The target was an acyl carrier protein from Actinomycetes: MEAQVRTILREHSGLGNAVRAIGIHDSLWLMGMTSAASVEVMLALESTFGFEFPDSELRHATFASIFSIVRSVRDLTGSVAR

The starting binder was an antibody Fv with a heavy and a light chain: VH: QVQLKQSDAELVKPGASVKISCKASGYTFTNHFIHWVKQKPEQGLDWIGYIRAGNGNTKYNEKFKDKVTLTADKSSSTASMHLNSLTSEDSAVYFCKRRRRLGLYWGQGTTLTVSS VL: DILMTQSHKFMSTSVGDRVSITCKASQDYDGLYAWYQQKPGRSPKVLIYSFFPDYTGVPDRFTGSGSGTDFTLTISNVQSEDLTDYFCQQASPDLITFGVGTKLELK

Residues are numbered sequentially along each chain, not by an antibody scheme. The site on the target combined a hydrophobic patch (V39, M42, L43, L58 and F63) with acidic residues (E40, E46, E52 and D55) and an exposed loop from G50 to P54. At the start, an arginine-rich heavy CDR3 faced several of the acids, heavy CDR1 lay along the loop, and light CDR2 covered much of the patch.

All structures and outcomes here came from a prediction model, not from measurement, and real binding may differ.

## Variant 1: heavy 101 and light 51

Against the starting design, heavy R101G/light F51L lost heavily on predicted binding. Heavy R101 had rested against target L43, and light F51 against target V39, M42, L58 and F63. Glycine has no side chain and leucine is smaller than phenylalanine, so both changes may have uncovered hydrophobic surface. The variant could not be placed reliably on the target, leaving its contacts unknown.

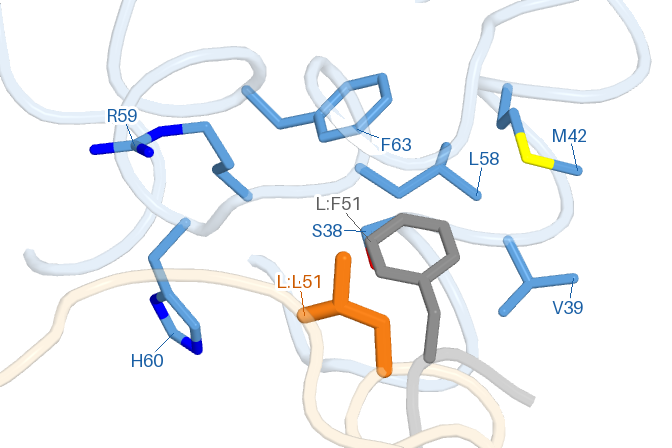
Light F51L, with the old side chain in gray, the new one in orange, and target residues including V39, M42, L58 and F63 in blue. Throughout, dashed lines are the polar contacts of just the one model drawn; the description keeps to bonds found in a majority of the models.

## Variant 2: heavy 33

With heavy F33Y, predicted binding got better, and the change was carried forward. This CDR1 phenylalanine had touched target P54 and L76, whereas tyrosine kept only P54. Light P93 also moved from target R59 to S56. Tyrosine adds a polar hydroxyl to the ring, but no new hydrogen bond appeared, and the contacts did not explain the gain.

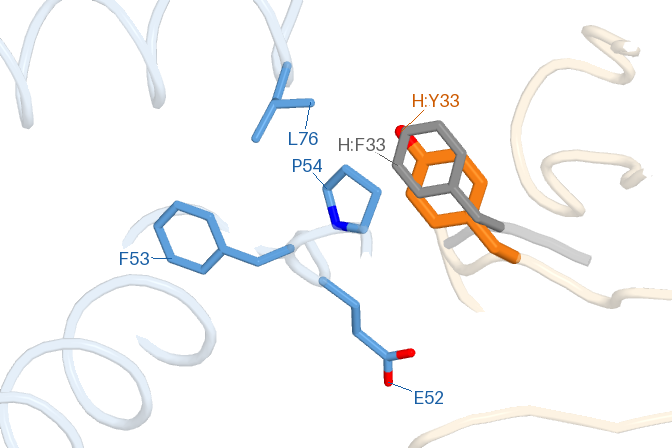
Heavy F33Y beside target E52, F53, P54 and L76.

## Variant 3: heavy 33 and 99, light 51

Following heavy Y33H/heavy R99I/light F51Y, the target was predicted to be bound far worse than by the best design so far. Heavy R99 had formed a salt bridge with target E46 and a hydrogen bond to the F53 backbone, neither of which an isoleucine side chain can make. The other changes shrank the ring beside target P54 and brought a hydroxyl to the hydrophobic patch. No dependable complex emerged, and any of the three could have been responsible.

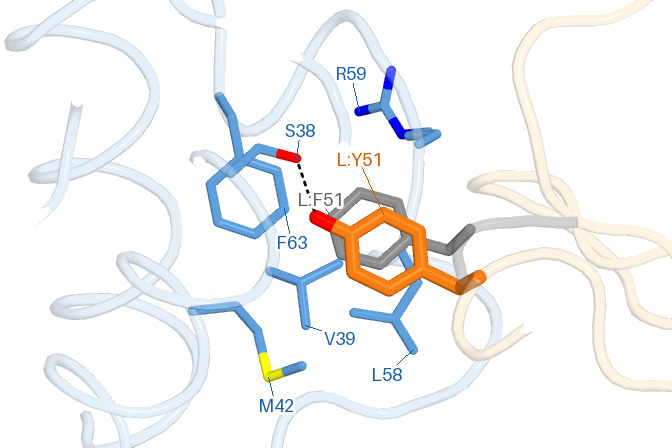
Light F51Y with target S38, V39, M42, L58, R59 and F63.

## Variant 4: heavy 31, light 51 and 52

Introducing heavy N31P/light F51A/light F52I sharply decreased predicted affinity. Light F51 had reached across the patch, while alanine found no lasting contact. Light I52 kept target V39 but lost M42, and heavy P31 lacked the backbone hydrogen bond that asparagine had made to target E52. The loss of aromatic packing was a plausible cause, though it was not tested alone.

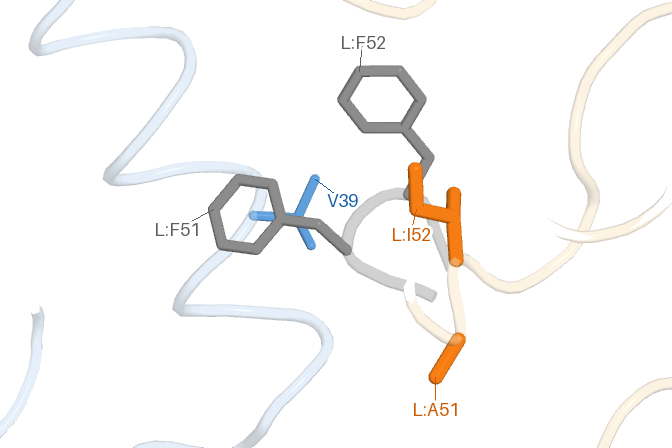
Light F51A/F52I near target V39, with the old binder laid onto the new pose.

## Variant 5: heavy 31 and 57

Heavy N31P/N57E left the binder's modelled hold tighter, and both changes joined the best design so far. This time heavy P31 kept the backbone hydrogen bond with target E52 and added a contact with V80, a suitable partner for its nonpolar ring. Heavy 57, in CDR2, made no stable contact before or after. The gain could not be assigned to either change, but it suggested that proline had not been the main problem in variant 4.

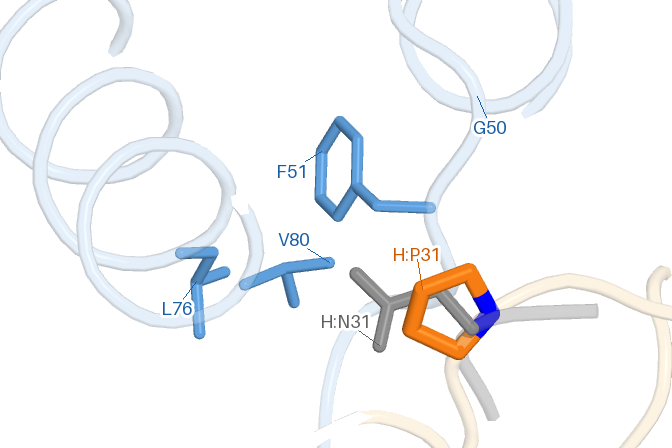
Heavy N31P with target G50, F51, L76 and V80.

## Variant 6: heavy 30 and light 91

Grafting heavy T30S/light A91P onto the best design so far greatly loosened its predicted grip. Heavy T30 had only brushed target G50 and E52, while light A91 in CDR3 had sat against D55. Neither replacement held a contact. The binder shifted, and heavy P31 lost its bond to target E52 while heavy Y33 left P54. Proline restricts the backbone and may have reshaped light CDR3, although the serine could also have contributed.

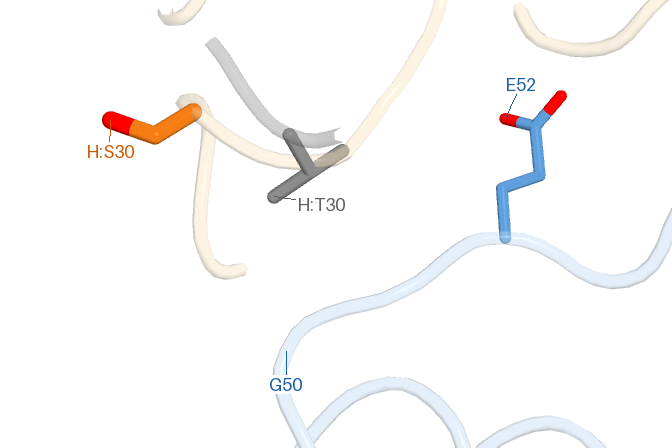
Heavy T30S near target G50 and E52.

## Variant 7: heavy 33 and 99, light 51

Against the best design so far, heavy Y33L/heavy R99Y/light F51W lost by a wide margin on computed binding. The changes removed the ring beside target P54, took away the charge paired with E46, and put a bulkier ring at the hydrophobic patch. With no trustworthy structure for the complex, these possible costs could not be separated.

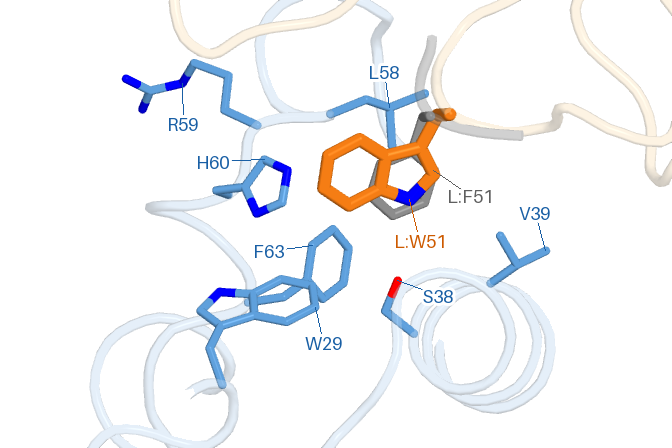
Light F51W among target residues including W29, V39, L58 and F63.

## Variant 8: heavy 33

With heavy Y33R alone, predicted binding got far worse. Arginine still touched target P54, but heavy P31 lost target V80 and heavy K97 lost its salt bridge to D55. A flexible, charged chain was probably a poor substitute for a flat ring against proline. Keeping a contact was not enough to keep its value.

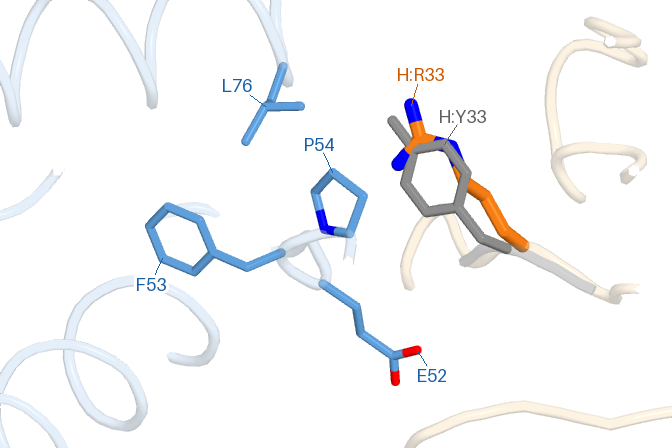
Heavy Y33R beside target E52, F53, P54 and L76.

## Variant 9: heavy 29, 52 and 102

Following heavy F29S/R52Y/L102R, the target was expected to be bound better, and all three changes were carried forward. Heavy R102 preserved leucine's contact with target L43 and added a salt bridge to E40. Arginine suits such a boundary because its stem is nonpolar and its tip is charged.

Heavy Y52 traded arginine's hydrogen bonds to target L76 and S79 for one to the E52 backbone. Heavy Y33 and R99 also gained contacts with target E52, while heavy P31 lost its bond there. Heavy 29 had no stable contact in either form. The new salt bridge may have helped, but no variant isolated it.

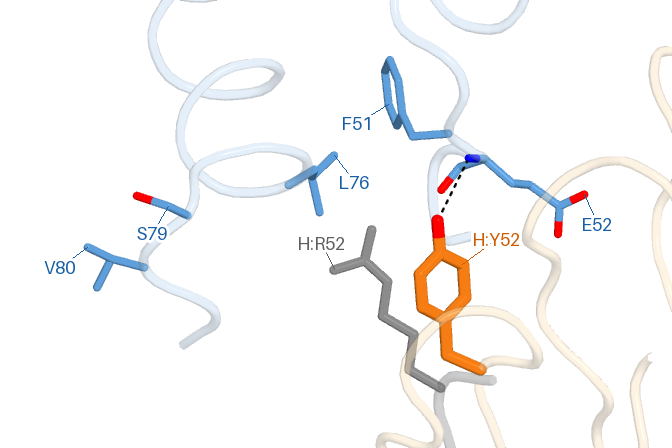
Heavy R52Y with target F51, E52, L76, S79 and V80.

## Variant 10: light 51 and 52

Introducing light F51W/F52V decreased predicted affinity. Tryptophan covered much the same patch as light F51, exchanging target S38 for R59. Valine, however, only grazed target V39, where light F52 had lain against V39, M42 and L58. The smaller side chain seemed the likelier cause, though tryptophan's bulk may also have had a cost.

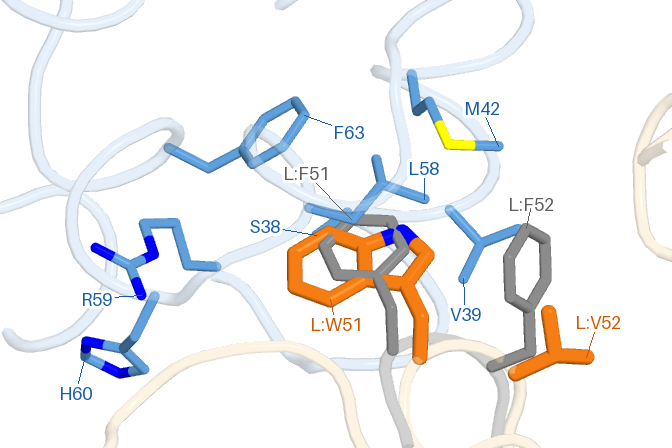
Light F51W/F52V facing target residues including V39, M42, L58 and F63.

## Variant 11: heavy 33 and 101

Heavy Y33F/R101H left the modelled hold about as it was, and the pair was not kept. Phenylalanine reproduced tyrosine's contacts with target E52 and P54, including a hydrogen bond made through the binder's backbone. Histidine made only faint contact with target L43, where arginine had packed. Despite variant 2, the hydroxyl appeared dispensable in this later design, unless the two changes offset each other.

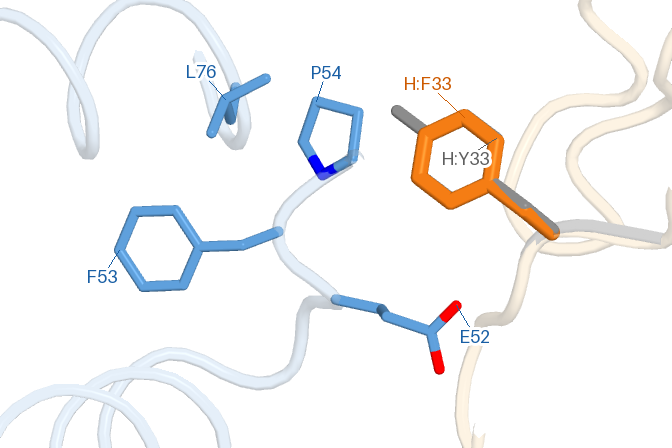
Heavy Y33F beside target E52, F53, P54 and L76.

## Variant 12: heavy 31 and 99, light 52

Grafting heavy P31S/heavy R99Y/light F52M onto the best design so far severely loosened its predicted grip. Tyrosine lost heavy R99's salt bridge to target E46 and its hydrogen bond to F53, and merely skimmed the surface. Light M52 scarcely reached target V39, while heavy 31 remained peripheral. Heavy R102 also lost target E40 and L43. Charge pairing and hydrophobic packing thus weakened together, which probably explained the size of the loss.

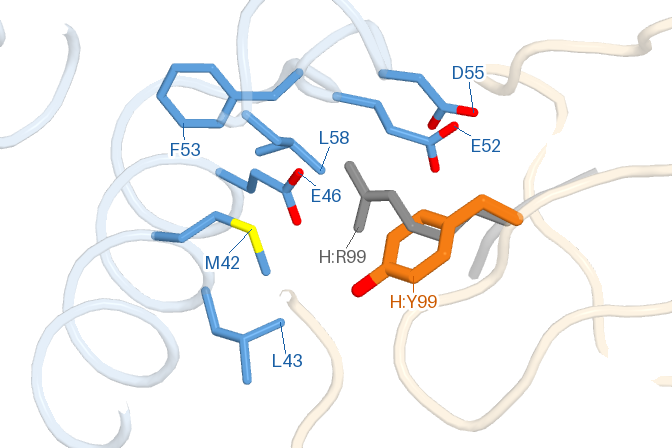
Heavy R99Y among target residues including M42, E46, E52 and F53.

## Variant 13: heavy 97 and 102

Against the best design so far, heavy K97P/R102H lost badly on predicted binding. Histidine touched target V39 in place of E40 and L43, although heavy R101 took over the salt bridge to E40. Heavy K97 had by now only a slight contact with target D55, and proline had no stable one. Proline at the base of heavy CDR3 may have distorted the loop, but its effect could not be separated from that of histidine.

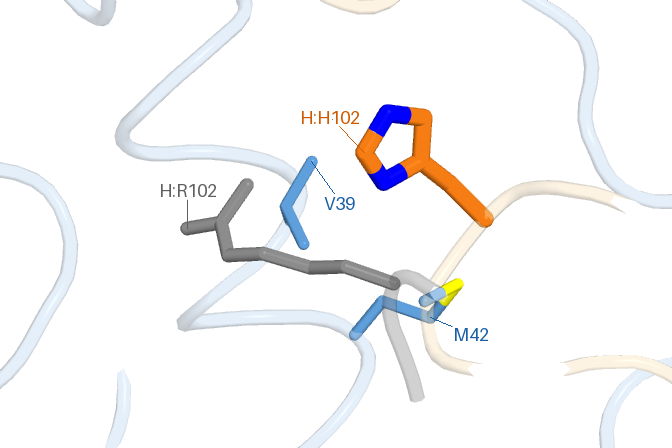
Heavy R102H near target V39 and M42, with the old binder laid onto the new pose.

## Variant 14: heavy 57

With heavy E57D, predicted binding stayed about where it was, so glutamate was retained. Neither residue engaged the target consistently, and shortening the side chain while keeping its charge apparently mattered little.

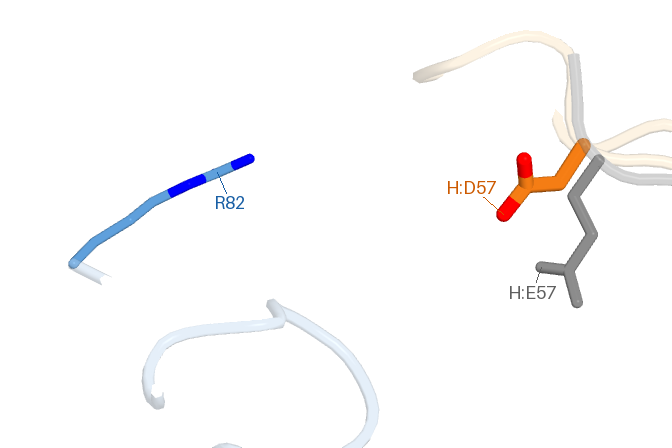
Heavy E57D with target R82.

## Variant 15: light 49

Following light Y49R, the target was predicted to be bound about as well as before, and the change was not kept. This framework tyrosine had lain against target D55 and hydrogen-bonded to it. Arginine made no lasting contact despite the nearby acid, and light D30 lost its salt bridge to target R59. The tie suggested that these contacts contributed little, or were offset in some unseen way.

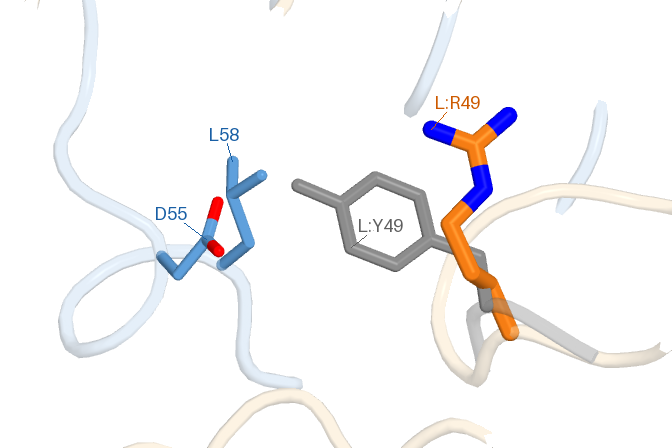
Light Y49R near target D55 and L58.

## The final design and what the target favored

The best design overall was variant 9, which carried heavy F29S/N31P/F33Y/R52Y/N57E/L102R and an unchanged light chain. Its interface was modelled with confidence, and it was predicted to bind far better than the start.

Its sequence was: VH: QVQLKQSDAELVKPGASVKISCKASGYTSTPHYIHWVKQKPEQGLDWIGYIYAGNGETKYNEKFKDKVTLTADKSSSTASMHLNSLTSEDSAVYFCKRRRRRGLYWGQGTTLTVSS VL: DILMTQSHKFMSTSVGDRVSITCKASQDYDGLYAWYQQKPGRSPKVLIYSFFPDYTGVPDRFTGSGSGTDFTLTISNVQSEDLTDYFCQQASPDLITFGVGTKLELK

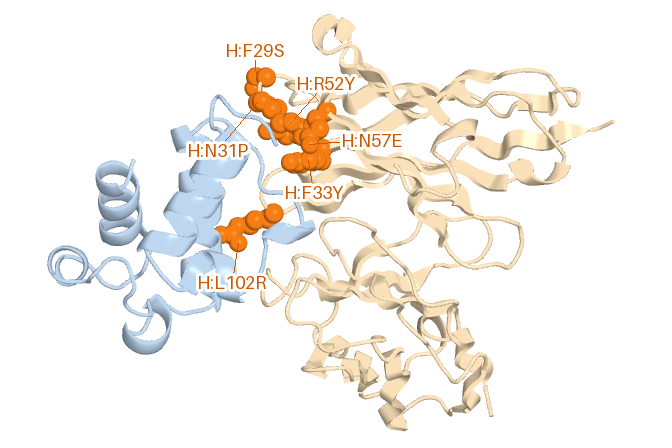
The final complex, with the target in pale blue, the binder in pale orange, and side chains that differ from the start as orange spheres.

The predictions favored aromatic rings on the hydrophobic patch and arginines where that patch met acidic residues. Phenylalanines at light 51 and 52 together covered target V39, M42, L58 and F63. Heavy R99 linked target E46 with the F53 backbone, and heavy R102 spanned E40 and L43. Along the target loop, the predictions favored tyrosine or phenylalanine at heavy 33 against P54, accompanied by heavy Y52 bonding to the E52 backbone. Heavy 57, heavy 101 and light 49 allowed some variation.

The predictions disfavored arginine at heavy 33. They also disfavored every variant that replaced light F51, light F52, heavy R99 or heavy R102, or that put proline at light 91 or heavy 97, although those changes were only ever tried in combination with others.